# Editing a minibinder against QueH

The target was the epoxyqueuosine reductase QueH.

Target sequence: MRLLLHMCCGPCSCYPVKTLREEGIEPVGYFFNPNIHPYKEWDMRLKMAKEFAEKVGMEFHADEHYRLRDFLKKALPAEALPNGRCTMCYTWRLEETARYAAEHGFDAFTSTLFYSIYQQHDLMRRTAERFAAQYGVTFYYEDFRPGWQEGIDISHELELYRQPYCGCIFSEEERYSREIRKQRKKENKAKKRARLEREAREAKEAQEAAAGCIPASARG

Starting binder sequence: GDEDDEAKAAAAVEELLKHLKKLRKSKKFRKKMRKGMSEEDKEIDMELTYRDLNAATGGYLDPKIFYKIFKEFLKDVKAEVDAEGDDDDN

Modelled complex:
């Protein structure tokens, strides 16, 4: 099986590549990460992905275009959609991987994104499945998360660059901005309270309907 | 100027409404709505539909307006297909 492995970074590839090889699959690495900013961080991750591939003897291809403006044009409008930035980033990278795999005669594709314990695993899986169907290529699903610590150990052994954040500048801001973290905590509490109040109201209405449509408060 | 941009934004909303009219009649889409869409599928559909329509309208489709309209569209279609029952023609 000729498998294309989308690589989000060098360290993220350590456990997936080892695991795939143990299964008798030799992956071809593909670096496409237009979500990574600023330029120096993107450049470092590209170089580290290439270095990883050289160290483990894996064929490697990359989109070597830094796409700041394209990213901003997609990311800012996406903020208006629910979970829109993350959905935009997943669709962009996974669609390109499926397209590349189909165009270059690969049997299947997968991604080191499925190694992350921090990413939205089910959303990424559905995204990959839909683009696999669209481009007529197989999505090779494997959950690499159980190897999280093993992947870290391998990356240290190979002396790979350790990333200070996931690569998304909006996520970096959310993680390290004290002001934004405080505001999100307040908003999450308010959303939870509103949801619980709505559920309680709906449960009471259902109980009143089951009791023969007696007006509210009649059944205290 | 500003008047030209407002006209382009209004035209972009008209293109969205045309697209939704066609999608509302699609047997494949209505079957998907009847089965129920996961939150993941809704998020993906929203992103891809916005991306394609915004590109087709020169970048003039306001994402907040899109979200409001598309969200209501999904609710309306779900209500329609539930009222029709499960009728899959060949």
């Amino acid at each position: 099986m000729r498998l294309l492995l989308h690589m989000c970074c060098g360290p993220c590839s350590c456990y997936p590549v080892k695991t795939l090889r143990e299964e008798g699959i030799e992956p071809v690495g593909y670096f496409f990460n237009p979500n990574i900013h600023p330029y120096k961080e993107w450049d470092m991750r590209l170089k580290m992905a290439k270095e990883f591939a050289e160290k483990v003897g894996m064929e490697f291809h990359a989109d070597e275009h830094y796409r700041l403006r394209d990213f901003l044009k997609k990311a800012l409008p996406a903020e208006a959609l629910p979970n829109g930035r993350c959905t935009m980033c997943y669709t962009w990278r996974l669609e390109e991987t499926a397209r590349y795999a189909a165009e270059h005669g690969f049997d299947a594709f997968t991604s080191t994104l499925f190694y992350s314990i921090y990413q939205q695993h089910d959303l990424m899986r559905r995204t990959a499945e839909r683009f696999a169907a669209q481009y007529g290529v197989t999505f090779y699903y494997e959950d690499f998360r159980p190897g999280w610590q093993e992947g870290i150990d391998i990356s240290h052994e190979l002396e790979l660059y350790r990333q200070p954040y996931c690569g998304c500048i909006f996520s970096e801001e959310e993680r390290y901005s004290r002001e934004i973290r405080k505001q999100r905590k307040k908003e999450n509490k308010a959303k939870k309270r509103a949801r619980l109040e709505r559920e309680a109201r709906e449960a009471k209405e259902a109980q009143e309907a089951a009791a023969g449509c007696i007006p509210a408060s009649a059944r205290g | 100027g500003d008047e030209d941009d407002e006209a382009k934004a209004a035209a972009a909303v008209e293109e969205l409404l045309k697209h939704l009219k066609k999608l509302r009649k699609s047997k494949k889409f209505r079957k998907k709505m009847r089965k129920g869409m996961s939150e993941e599928d809704k998020e993906i559909d929203m992103e891809l539909t916005y991306r394609d329509l915004n590109a087709a309208t020169g970048g003039y489709l306001d994402p907040k307006i899109f979200y409001k309209i598309f969200k209501e569209f999904l609710k309306d279609v779900k209500a329609e297909v539930d009222a029709e029952g499960d009728d899959d023609d060949n």

All structures and outcomes here are computed predictions, and none has been measured experimentally.

1. The first step changed the binder's E to D at position 40 and P to M at position 63. E40, on helix 3, lay against the target's D122, L123 and R126; P63, on helix 4, met target P77 and A80. With these edits, the modelled complex seemed far more loosely bound than the reference (the best design so far, here the starting one). No reliable placement emerged; methionine may have fitted poorly where the compact proline ring sat.

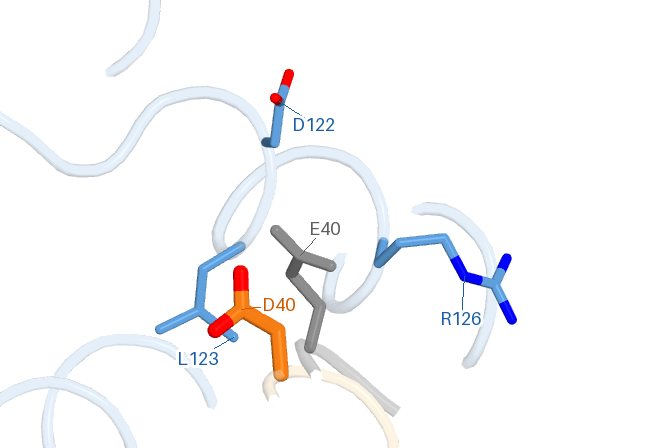
E to D at position 40, overlaid on the reference pose near target D122, L123 and R126, with the old side chain gray, the new one orange and target residues blue. These views use one predicted model apiece and draw its polar contacts as dashes; the discussion ignores those that don't recur across predictions.

2. Next came E to V at position 40 and L to W at position 48. E40 sat near the like charge of target D122, and L48 covered target T91 and F131. Carrying both, the binder was predicted to attach far less firmly, and its position became uncertain. Valine removed a possible repulsion, but tryptophan may have been too bulky.

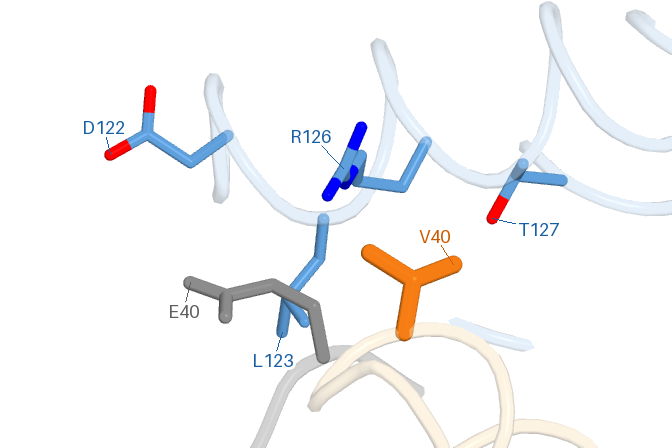
E to V at position 40, with target D122, L123, R126 and T127.

3. This step made E to D at position 43 and R to K at position 51, both on helix 3. E43 hydrogen-bonded to the target's loop residue N83, and R51 formed a salt bridge with target E95. Predicted binding was severely compromised, with no dependable pose. Both charges were preserved, so reach or hydrogen-bond geometry may have mattered.

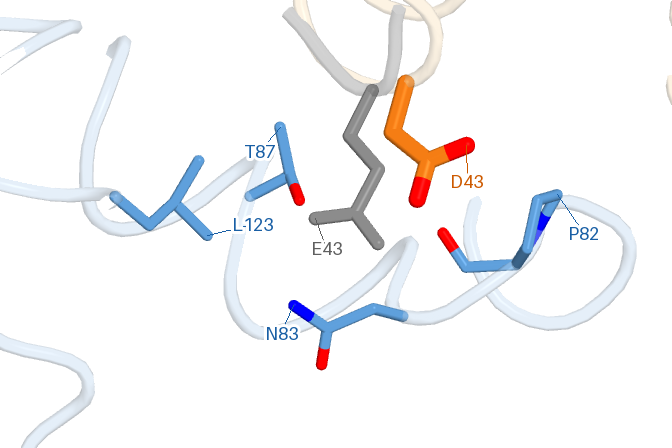
E to D at position 43, overlaid on the reference pose near target P82, N83, T87 and L123.

4. The edits were E to M at position 43, beside target N83, and I to Q at position 44, which nestled among target L123, R126, T127 and R130. The modelled complex seemed much looser and had no settled arrangement. The pair plausibly sacrificed a hydrogen bond while putting a polar amide where a hydrophobic side chain had fitted.

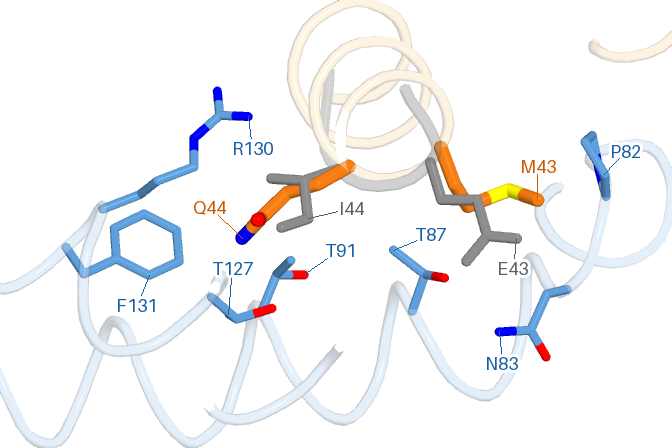
I to Q at position 44 and E to M at position 43, overlaid on the reference pose near target N83, T87, T127 and R130.

5. Here E to D at position 43 accompanied E to K at position 47. E43 bonded to target N83, while E47 rested against target T87 and M88. The binder was expected to attach much less firmly and could not be placed reliably. Aspartate might have fallen short of the loop, or lysine might have suited the uncharged patch poorly.

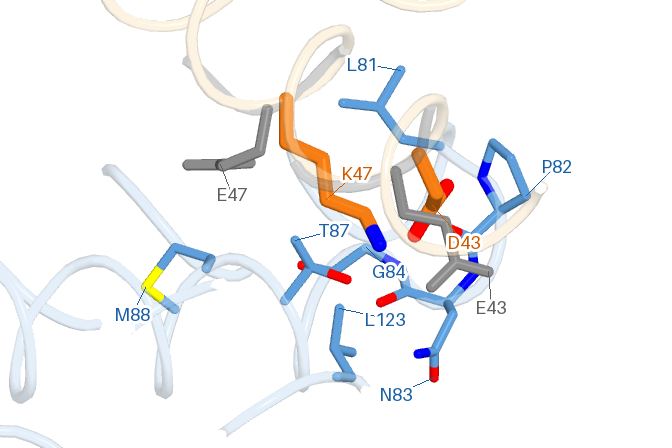
E to K at position 47 and E to D at position 43, overlaid on the reference pose near target N83, T87 and M88.

6. This step made E to G at position 47 and L to T at position 48, neighbours that covered the target's T87, M88, T91 and F131. Predicted binding suffered greatly, leaving no trustworthy pose. Both edits removed packing surface, and glycine may also have destabilized helix 3.

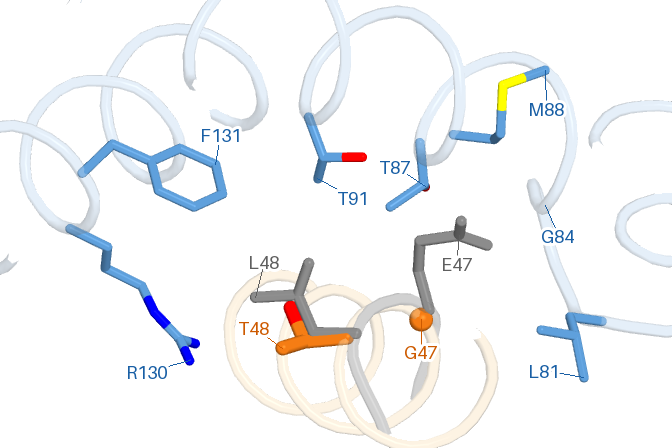
E to G at position 47 and L to T at position 48, overlaid on the reference pose near target T87, M88, T91 and F131.

7. E to D at position 40 was paired with E to Q at position 47. The old side chains touched target D122, L123 and R126, and target T87 and M88, respectively. The modelled complex seemed more loosely bound. D40 kept only L123, while Q47 retained T87 and exchanged M88 for L81, so reduced packing was a likely cost. Since a pose survived with D40, the methionine became the stronger suspect in step 1.

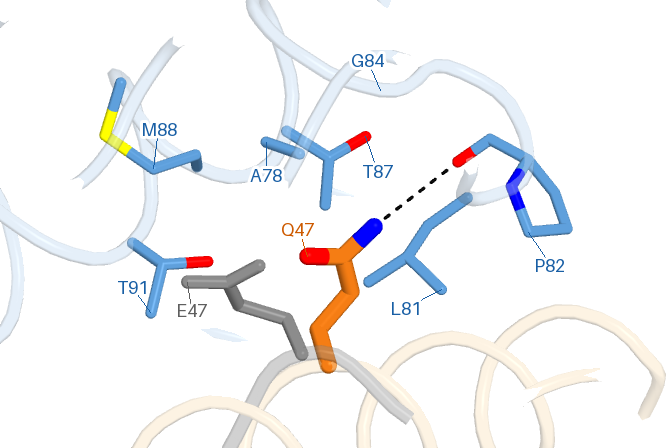
E to Q at position 47, with target L81, T87 and M88.

8. The edits were E to Y at position 40, near target D122, and Y to M at position 67, where the helix 4 tyrosine leaned on target L81 and P82. The binder was predicted to attach less firmly. Y40 hydrogen-bonded to D122 but lost R126, and M67 added A80 to the old contacts. Meanwhile, binder I44, E47 and L48 lost target T127, M88 and T91, respectively. Looser seating of helix 3 probably outweighed the local gains.

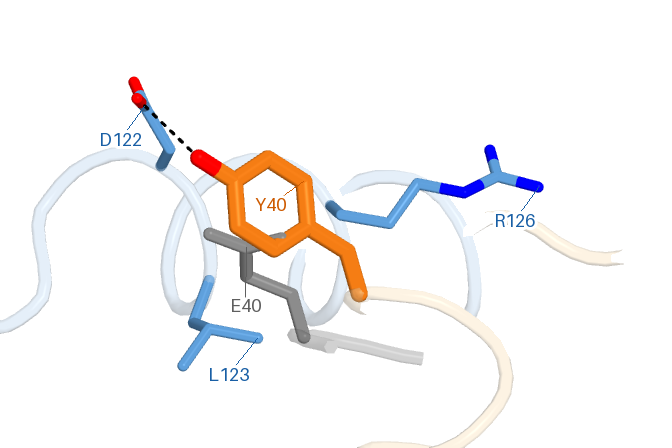
E to Y at position 40, with target D122, L123 and R126.

9. This step combined E to Q at position 43, the partner of target N83, with R to F at position 51, the partner of target E95. Predicted binding was badly compromised, and the pose became uncertain. Glutamine could still form hydrogen bonds, whereas phenylalanine could not make the salt bridge, making it the likelier cause.

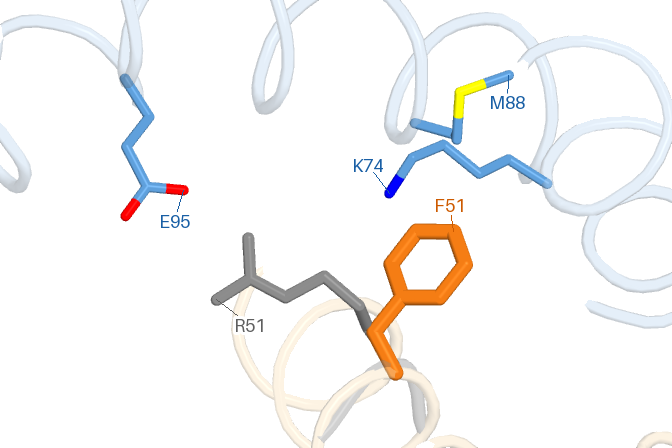
R to F at position 51, overlaid on the reference pose near target K74, M88 and E95.

10. Next were E to L at position 43, by target N83, and I to N at position 44, against the target helix spanning L123 to R130. The modelled complex seemed far looser, without a reliable pose. As in step 4, a hydrogen-bonding side chain became nonpolar and a hydrophobic one became polar, and either could have been responsible.

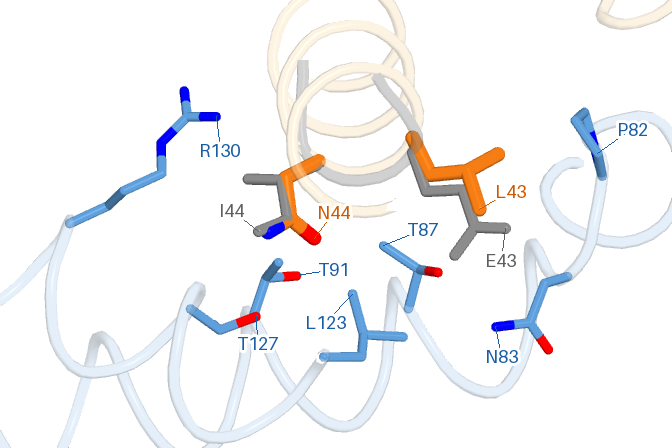
I to N at position 44 and E to L at position 43, overlaid on the reference pose near target N83, L123, T127 and R130.

11. The edits were L to K at position 48, against target T91 and F131, and R to E at position 51, opposite target E95. The binder was expected to attach far less firmly and found no consistent placement. Lysine brought charge to a largely nonpolar contact, and glutamate probably turned attraction to E95 into repulsion.

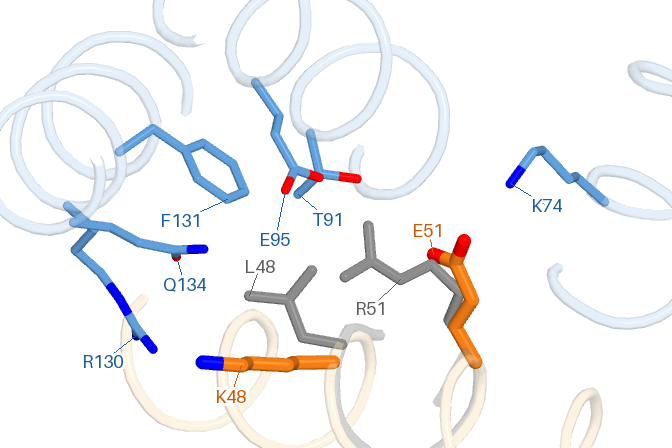
L to K at position 48 and R to E at position 51, overlaid on the reference pose near target T91, E95 and F131.

12. This step made E to F at position 40, beside target D122, L123 and R126, and F to I at position 66, where helix 4 touched target L81. Predicted binding fell sharply, with no dependable pose. A ring at position 40 had left a pose intact in step 8, so the missing hydroxyl there, or the loss of aromatic packing against L81, may have mattered.

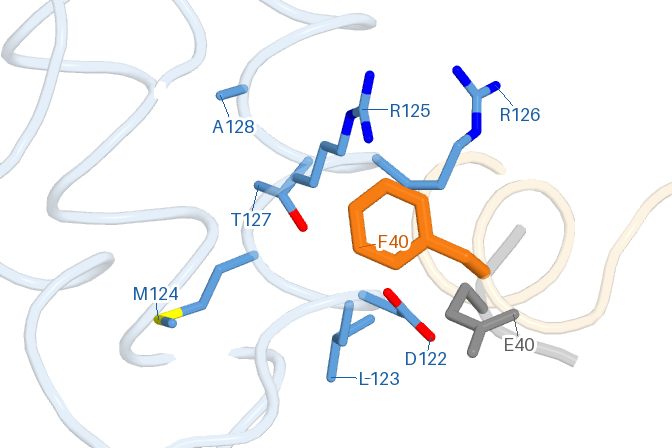
E to F at position 40, with target D122, L123, R126 and T127.

13. E to Q at position 43 came with L to V at position 48. E43 bonded to target N83, and L48 covered target T91 and F131. The modelled complex seemed more tightly bound, and this design became the reference. Q43 only grazed target P82, N83, T87 and L123, V48 just brushed F131, and binder E47 gained T91. These light contacts did not readily explain the gain, though shedding charge and bulk may have let the helix settle. Glutamine's acceptability here also strengthened the case against phenylalanine in step 9.

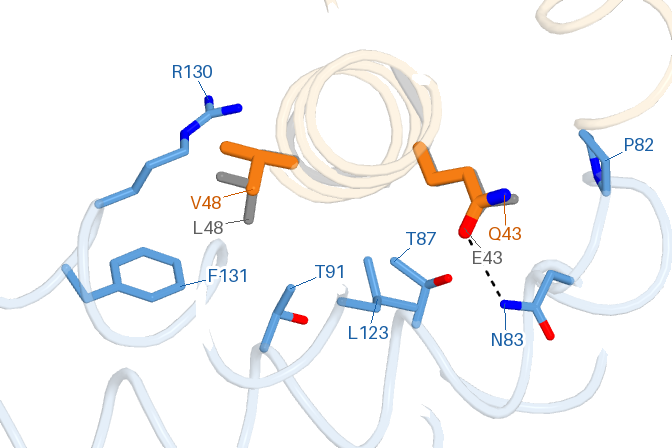
E to Q at position 43 and L to V at position 48, with target N83, T87, T91 and F131.

14. The edits were D to Y at position 45 and R to H at position 51, which formed salt bridges with target R130 and E95, respectively. The binder was predicted to attach much less firmly than the new reference and could not be positioned reliably. Tyrosine is neutral and histidine is short and mostly uncharged, so both bridges were probably lost.

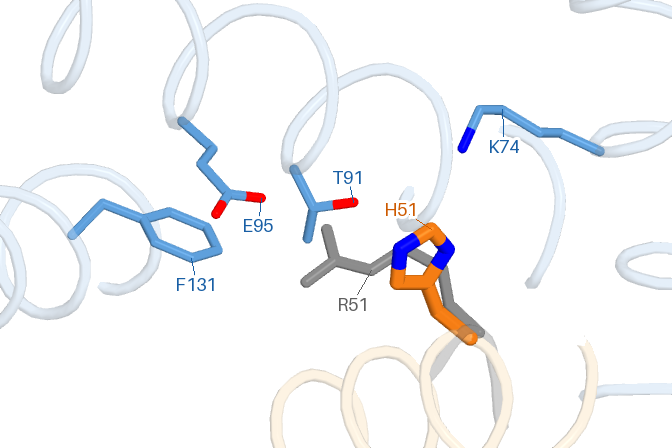
R to H at position 51, overlaid on the reference pose near target K74, T91, E95 and F131.

15. Next came Q to S at position 43, lightly touching the target around N83, and I to W at position 44, seated among target L123, R126, T127 and R130. Predicted binding was heavily compromised, and the pose was unresolved. Serine may have lacked reach, while tryptophan's bulk suggested that hydrophobicity without the right shape was insufficient.

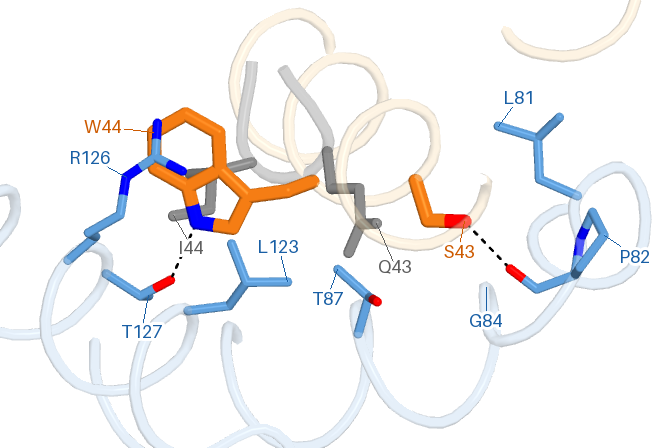
I to W at position 44 and Q to S at position 43, with target T87, L123, R126 and T127.

16. This step made L to M at position 23, a helix 1 residue with no consistent target contact, and D to L at position 45, which paired with target R130. The modelled complex seemed looser. M23 likewise made no steady contact, L45 only skimmed R130, and binder I44 lost its contact with that arginine. The missing salt bridge was the likeliest explanation, although the edits were not separated.

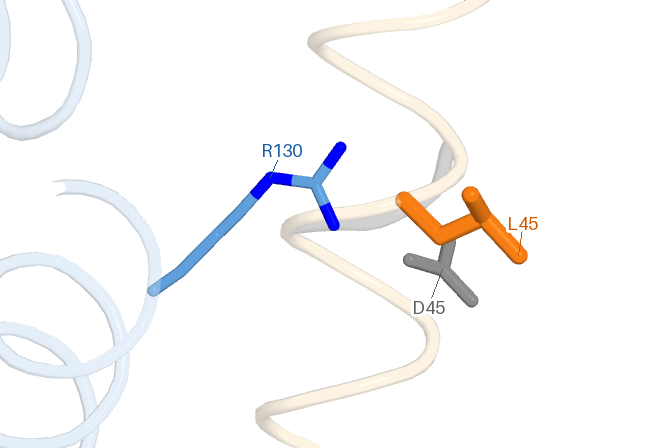
D to L at position 45, with target R130.

17. The edits were E to I at position 47, against target T87, M88 and T91, and K to V at position 64, on helix 4, which grazed target A80. The binder was predicted to attach more firmly, and this design became the reference. I47 contacted L81, G84, T87 and M88, while V64 still only brushed A80. Binder Q43 gained a hydrogen bond to the N83 backbone, though binder M46 lost L81. Replacing a carboxylate with a hydrophobic side chain plausibly suited this largely nonpolar patch, but the edit at position 64 may also have contributed.

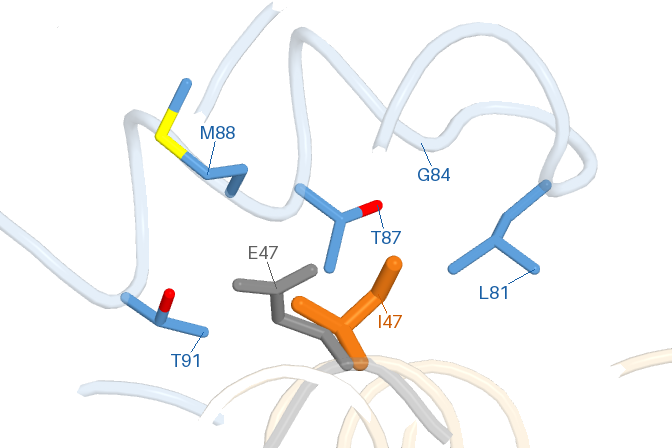
E to I at position 47, with target L81, G84, T87, M88 and T91.

18. This step changed M to Y at position 46, against target P82, and R to F at position 51, paired with target E95. Predicted binding was far weaker, with no reliable pose, and the reference was kept. Losing the salt bridge again offered an explanation, though tyrosine might also have crowded the loop.

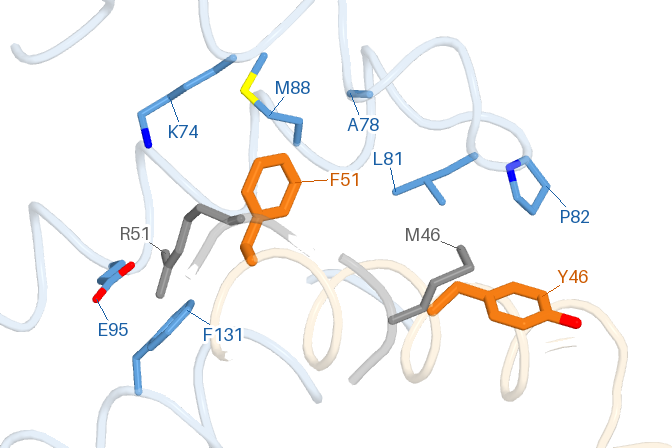
R to F at position 51 and M to Y at position 46, with target L81, P82 and E95.

The best design came from step 17 and carried E to Q at position 43, E to I at position 47, L to V at position 48 and K to V at position 64. Its interface was confidently modelled, and its predicted binding was far better than the starting design's.

Final binder sequence: GDEDDEAKAAAAVEELLKHLKKLRKSKKFRKKMRKGMSEEDKQIDMIVTYRDLNAATGGYLDPVIFYKIFKEFLKDVKAEVDAEGDDDDN

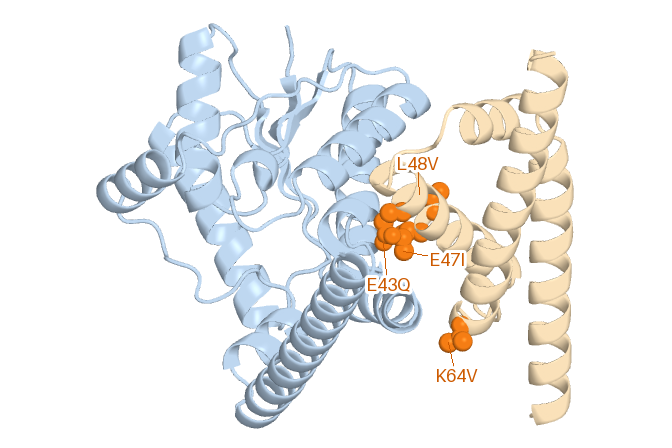
The final complex, with the target pale blue, the binder pale orange and side chains that differ from the start shown as orange spheres.

The predictions favored a helix 3 with hydrophobic side chains held between charged anchors. Binder I44 fitted among target L123, R126, T127 and R130, and I47 covered L81, G84, T87 and M88. Binder D41 formed salt bridges with R126 and R130, D45 with R130, and R51 with E95. Position 43 suited a long, neutral, polar side chain: Q43 ultimately hydrogen-bonded to target T87 and the backbone of P82 and N83. Position 48 accommodated a small hydrophobic valine. Binder M46, Y50, P63, F66 and Y67 supplied nonpolar and aromatic cover for the target's P77 to P82 stretch.

The predictions argued against replacing R51, even with lysine, removing the charge at position 45, or putting polar or very bulky residues at positions 44 and 48. No variant replacing E40 improved predicted binding, despite its proximity to target D122. Because every edit came in a pair, these preferences remained inferences about individual positions.